Engineer: What surface does this antibody Fv cover on its target, a cytotoxic translational repressor from a bacterial toxin-antitoxin system?

The target: MTREFVILPEFEKSWNKMGLTAENLRELEIYLCLHPENGDVVPGTGGLRKLRWSAQGKGKRGGARVIYVDFAYYEKIYLLGVYPKSVKINLSETEKAEIKRLIKILEQELKNK

The starting design: VH: QVQLQESGPGLVKPSETLSLTCTVSGFLAVIATVHWVRQAPGKGLEWLGVIRLFRPPGYNTPFTSRLTISVDTSKNQFSLKLSSVTAADTAVYYCAREYYSGLDHWGQGTLVTVSS VL: EIVLTQSPDFQSVTPKEKVTITCRASQSVRNYLHWYQQKPDQSPKLLIKHISSLMSGIPSRFSGSGSGTDFTLTINSLEAEDAATYYCQQDIGSLSTFGQGTKLEIK

Analyst: It covers a charged helix carrying target E10, K13 and K17, and a hydrophobic patch where target strand residues I67, L80 and Y83 meet I99 and L102 of another helix. Numbering is sequential along each chain. Every structure and binding effect here is computed rather than measured. Each mutant is built on the best design so far, the template.

Engineer: Heavy L53 rests on target L102, and heavy Y100 hydrogen-bonds to target E12. Does L to Y at 53, with Y to W at 100, tend to improve or spoil binding?

Analyst: It tends to spoil predicted binding badly. No reliable pose emerges, so crowding by the larger rings is only a guess.

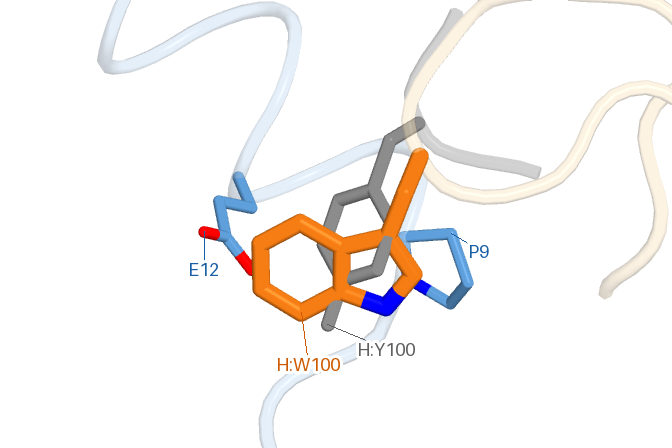
Heavy Y to W at 100, laid onto the template's pose near target P9 and E12, with the old side chain gray, the new orange and the target blue. In every panel, a dashed line is a polar contact in that particular model; the text goes by what most predictions agree on, which may be fewer bonds.

Engineer: Heavy L28 lies against target I105, and light R30 grazes target N16 and K17. What's the likely effect of L to P at 28 with R to I at 30?

Analyst: Likely a large loss, with no dependable placement. Proline may distort the heavy loop.

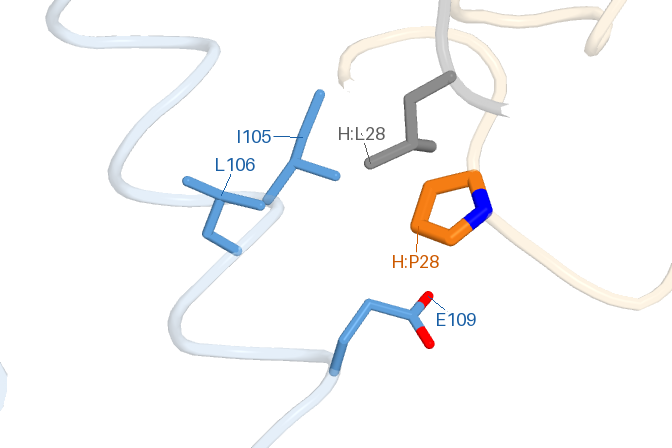
Heavy L to P at 28, beside target I105, L106 and E109.

Engineer: Heavy F54 nestles among target L48, I67, L80, Y83 and I99, while light I92's backbone bonds to target K17. Is binding impaired by F to W at 54 with I to T at 92?

Analyst: Yes, severely in the prediction, and the pose is uncertain. Tryptophan may be too bulky for that pocket.

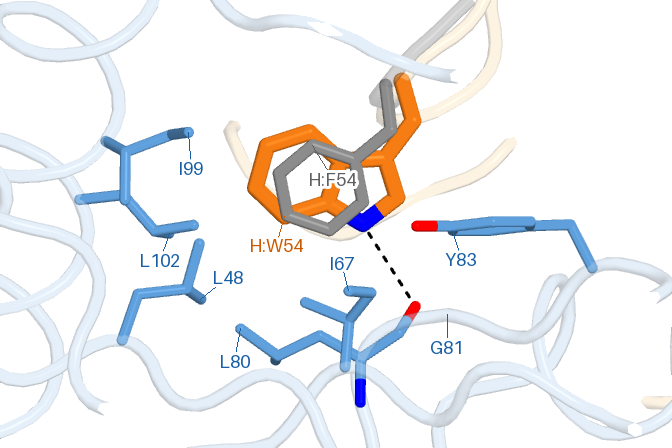
Heavy F to W at 54, among target I67, L80, Y83 and I99.

Engineer: Heavy Y100 contacts target E12, and light G93's backbone bonds to target K17. Following Y to I at 100 and G to Q at 93, how does the mutant compare?

Analyst: It is predicted to bind comparably, so the template stays. Isoleucine leans on target P9 and K13, and glutamine only brushes target K17. New packing may offset the lost hydrogen bonds.

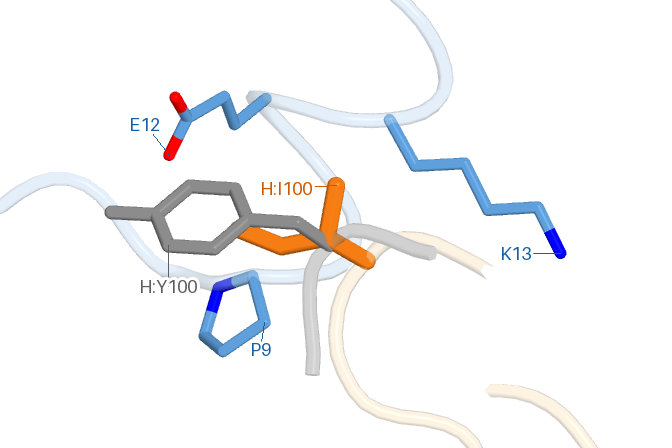
Heavy Y to I at 100, near target P9, E12 and K13.

Engineer: Heavy F54 occupies the pocket, and light Y32 rests on target K17. Does F to Y at 54, with Y to T at 32, help or hurt?

Analyst: It hurts modelled binding greatly, leaving no trustworthy pose. Burying a hydroxyl may be costly, and threonine may not reach the lysine.

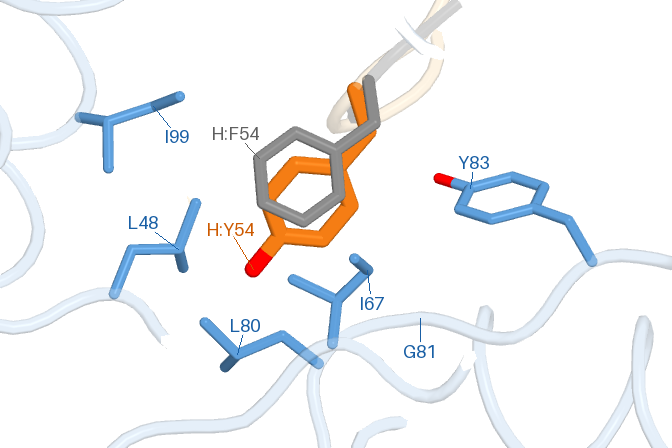
Heavy F to Y at 54, laid onto the template's pose among target I67, L80, Y83 and I99.

Engineer: Heavy I31 touches target L8 and L102. What should I expect from I to L there, with Y to P at light 32, the ring against target K17?

Analyst: Expect much weaker binding. No clear pose shows why, though proline both removes the ring and constrains the backbone.

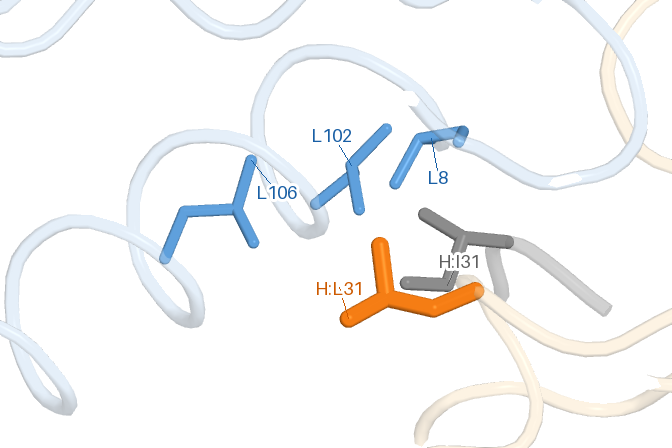
Heavy I to L at 31, near target L8, L102 and L106.

Engineer: Heavy L28 touches target I105, and light D91 forms a salt bridge with target K13. Does binding suffer from L to N at 28 with D to K at 91?

Analyst: Yes, predicted binding falls steeply, and the placement is unresolved. The new lysine plausibly repels target K13, while asparagine offers less hydrophobic surface.

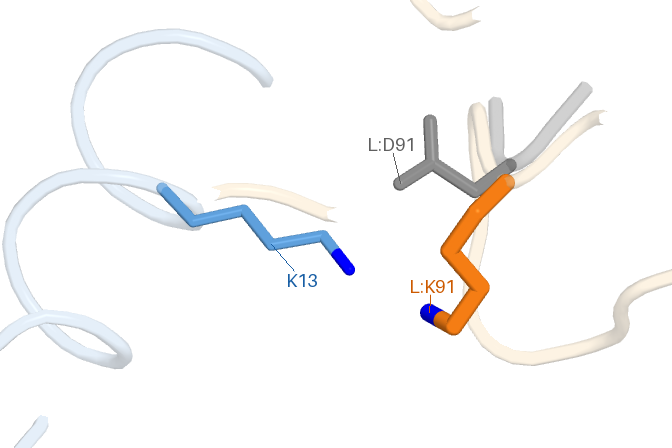
Light D to K at 91, beside target K13.

Engineer: Heavy R55 lies on target Y83, while light I51 has no lasting contact. After R to F at 55 and I to A at 51, how does binding compare?

Analyst: It is computed to be about level, so neither replacement is kept. Phenylalanine meets target G81, Y83 and I89, and alanine stays off the interface. The extra packing brings no evident benefit.

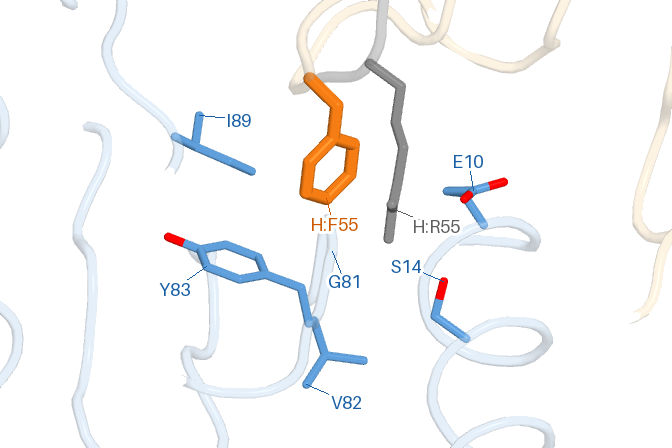
Heavy R to F at 55, near target G81, Y83 and I89.

Engineer: Take F to L at heavy 54, in the pocket, with I to Y at light 92, whose backbone bonds to target K17. Does that improve or spoil binding?

Analyst: It improves predicted binding greatly, and both replacements enter the template. Leucine fits against target I67, L80 and I99, its backbone bonding to target Y83, while tyrosine keeps the existing backbone bond. Heavy R55 gains hydrogen bonds to target S14 and the V82 backbone, and light R30 gains one to target N16. The smaller leucine may let the loops settle closer, though tyrosine could contribute.

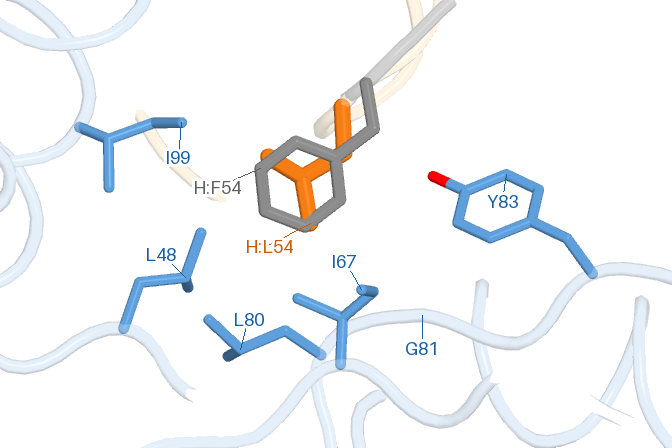
Heavy F to L at 54, among target I67, L80, Y83 and I99.

Engineer: Heavy Y99 sits against target P9, and light R30 now bonds to target N16. What's the likely effect of Y to V at 99 with R to W at 30?

Analyst: Likely a major loss, without a credible pose. Valine may fall short of the proline, and tryptophan may forfeit arginine's hydrogen bond.

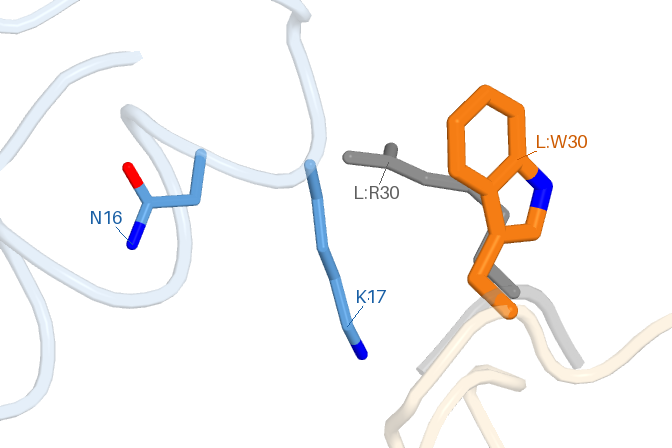
Light R to W at 30, near target N16 and K17.

Engineer: Heavy V30 touches target L102 and I105, while light S94 has no stable contact. Is binding impaired by V to I at 30 with S to D at 94?

Analyst: No, predicted binding is enhanced, and both carry forward. Isoleucine contacts only target L102, aspartate finds no steady partner, and heavy R55 loses its bond to target V82. These contacts don't explain the gain.

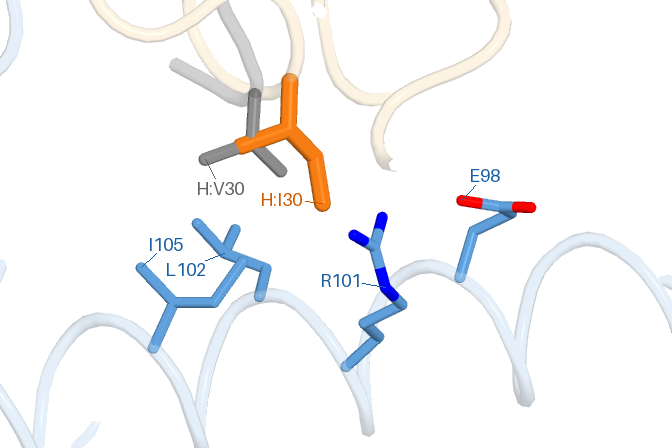
Heavy V to I at 30, near target L102 and I105.

Engineer: Heavy L54 sits in the pocket, and light R30 bonds to target N16 and K17. Following L to W at 54 and R to L at 30, how does the mutant compare?

Analyst: It is predicted to bind far worse than the template. Tryptophan touches more of the pocket and bonds to target L80's backbone, but the bond to target Y83 goes. Light L30 disengages, and light Y32 loses contact with target K13 and N16. Added bulk apparently cannot make up for those losses.

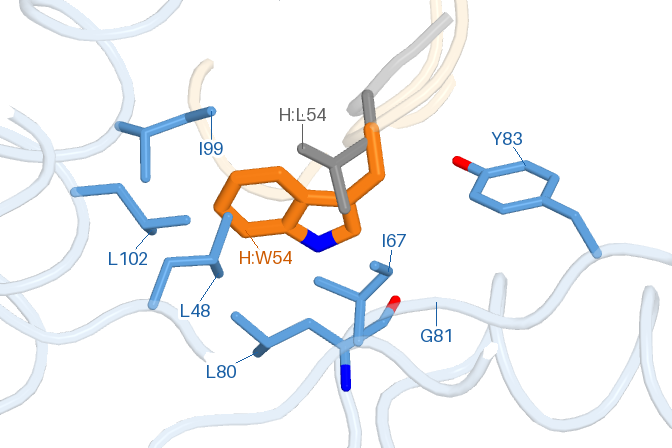
Heavy L to W at 54, among target L48, I67, L80, I99 and L102.

Engineer: Heavy L28 meets target I105, while light Y32 lies along target K13 and K17 and bonds to N16. Does L to R at 28, with Y to W at 32, tend to help or harm?

Analyst: It tends to help modelled binding, and this becomes the template. Arginine still touches target I105 and adds a salt bridge to E109. Tryptophan keeps tyrosine's contacts and also presses against target N16, and heavy R55 regains its bond to target V82. Charge pairing, the broader ring or both could be responsible.

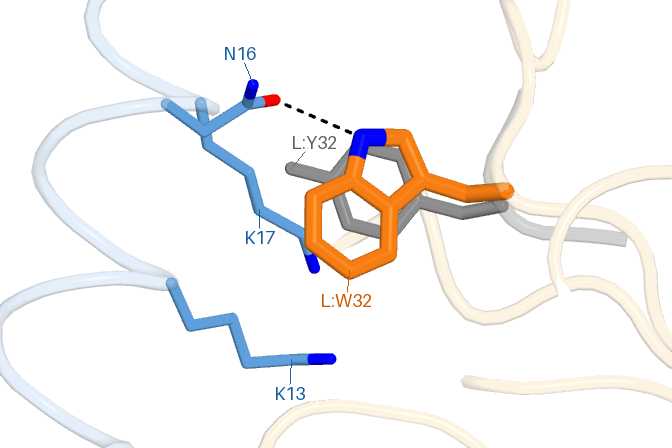
Light Y to W at 32, against target K13, N16 and K17.

Engineer: Heavy I30 rests on target L102, and light W32 covers target K13, N16 and K17. What's the probable effect of I to G at 30 with W to Y at 32?

Analyst: Probably a loss. Glycine hardly reaches target L102, and tyrosine bonds to target N16 without covering it. Hydrogen bonds to target E10, V82 and R101 disappear, though one forms to E98. Smaller side chains may loosen the fit.

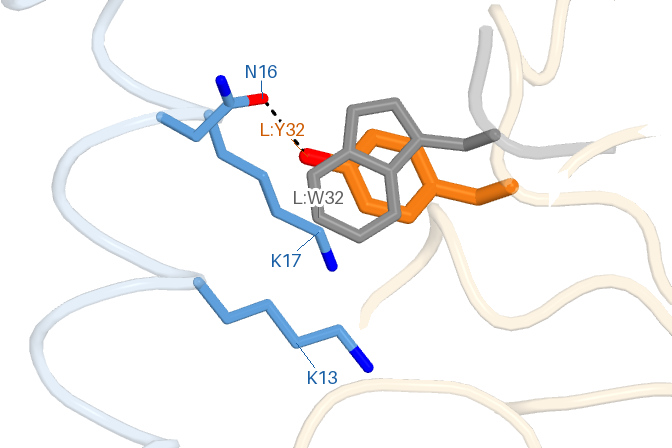
Light W to Y at 32, near target K13, N16 and K17.

Engineer: Is binding weakened by that same W to Y at light 32 with G to S at light 93, which now only skims target K17?

Analyst: Yes, it is predicted to weaken. Serine also skims that lysine, and light D94 gains a salt bridge to it, but packing against target N16 is again lost. The repetition suggests tryptophan matters, without isolating it.

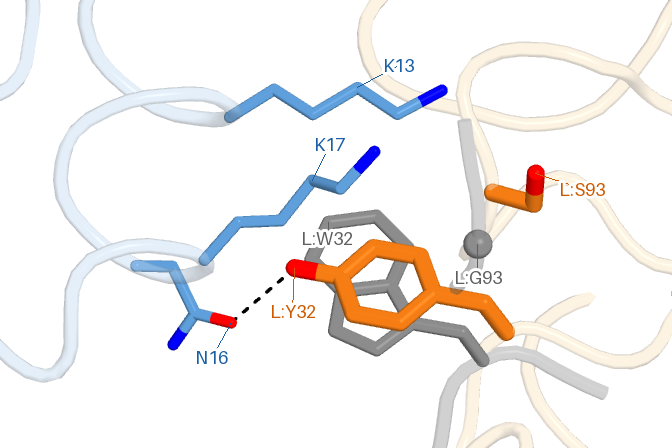
Light W to Y at 32 and G to S at 93, near target K13, N16 and K17.

Engineer: Heavy Y100 lies against target E12 and K13, and light W32 spans target K13, N16 and K17. After Y to H at 100 and W to D at 32, how does binding compare?

Analyst: It is computed to be far worse, with no settled pose. Aspartate might seem suited to the lysines, but this site probably needs a ring along their hydrocarbon stems. Histidine may also cost something.

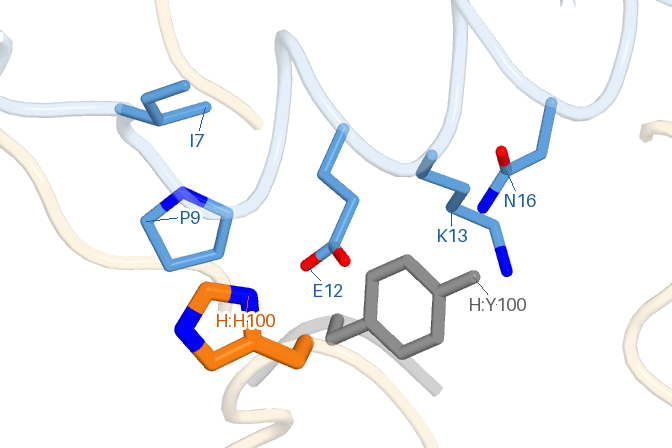
Heavy Y to H at 100, near target P9, E12 and K13.

Engineer: Which design comes out best overall?

Analyst: The one with heavy R28, I30 and L54 and light W32, Y92 and D94, predicted to bind far better than the start: VH: QVQLQESGPGLVKPSETLSLTCTVSGFRAIIATVHWVRQAPGKGLEWLGVIRLLRPPGYNTPFTSRLTISVDTSKNQFSLKLSSVTAADTAVYYCAREYYSGLDHWGQGTLVTVSS VL: EIVLTQSPDFQSVTPKEKVTITCRASQSVRNWLHWYQQKPDQSPKLLIKHISSLMSGIPSRFSGSGSGTDFTLTINSLEAEDAATYYCQQDYGDLSTFGQGTKLEIK

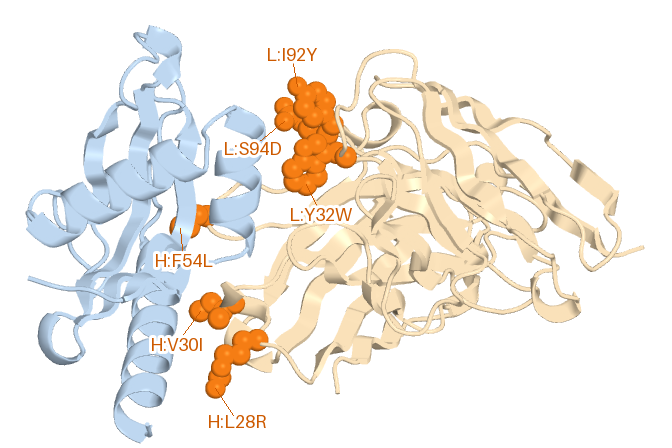
The whole final complex, target pale blue and binder pale orange, with side chains that differ from the start as orange spheres.

Engineer: What does this target want from a binder?

Analyst: The replacements come in pairs, so individual preferences are inferences. On the hydrophobic side, the predictions favor leucine at heavy 54 for the pocket, aliphatic side chains at heavy 30 and 31 against target L102, and arginine at heavy 28 to span target I105 and E109.

Along the charged helix, they favor complementary charges: heavy R52 for target E10, and heavy E98 and light D91 for target K13. They also favor tryptophan at light 32 and hydrogen-bonding arginine at light 30, both at target N16. Heavy 55 and 100 tolerate some change.

They disfavor tryptophan or tyrosine at heavy 54, proline in these contact loops, a positive charge at light 91, hydrophobic replacements at light 30, and losing the ring at light 32.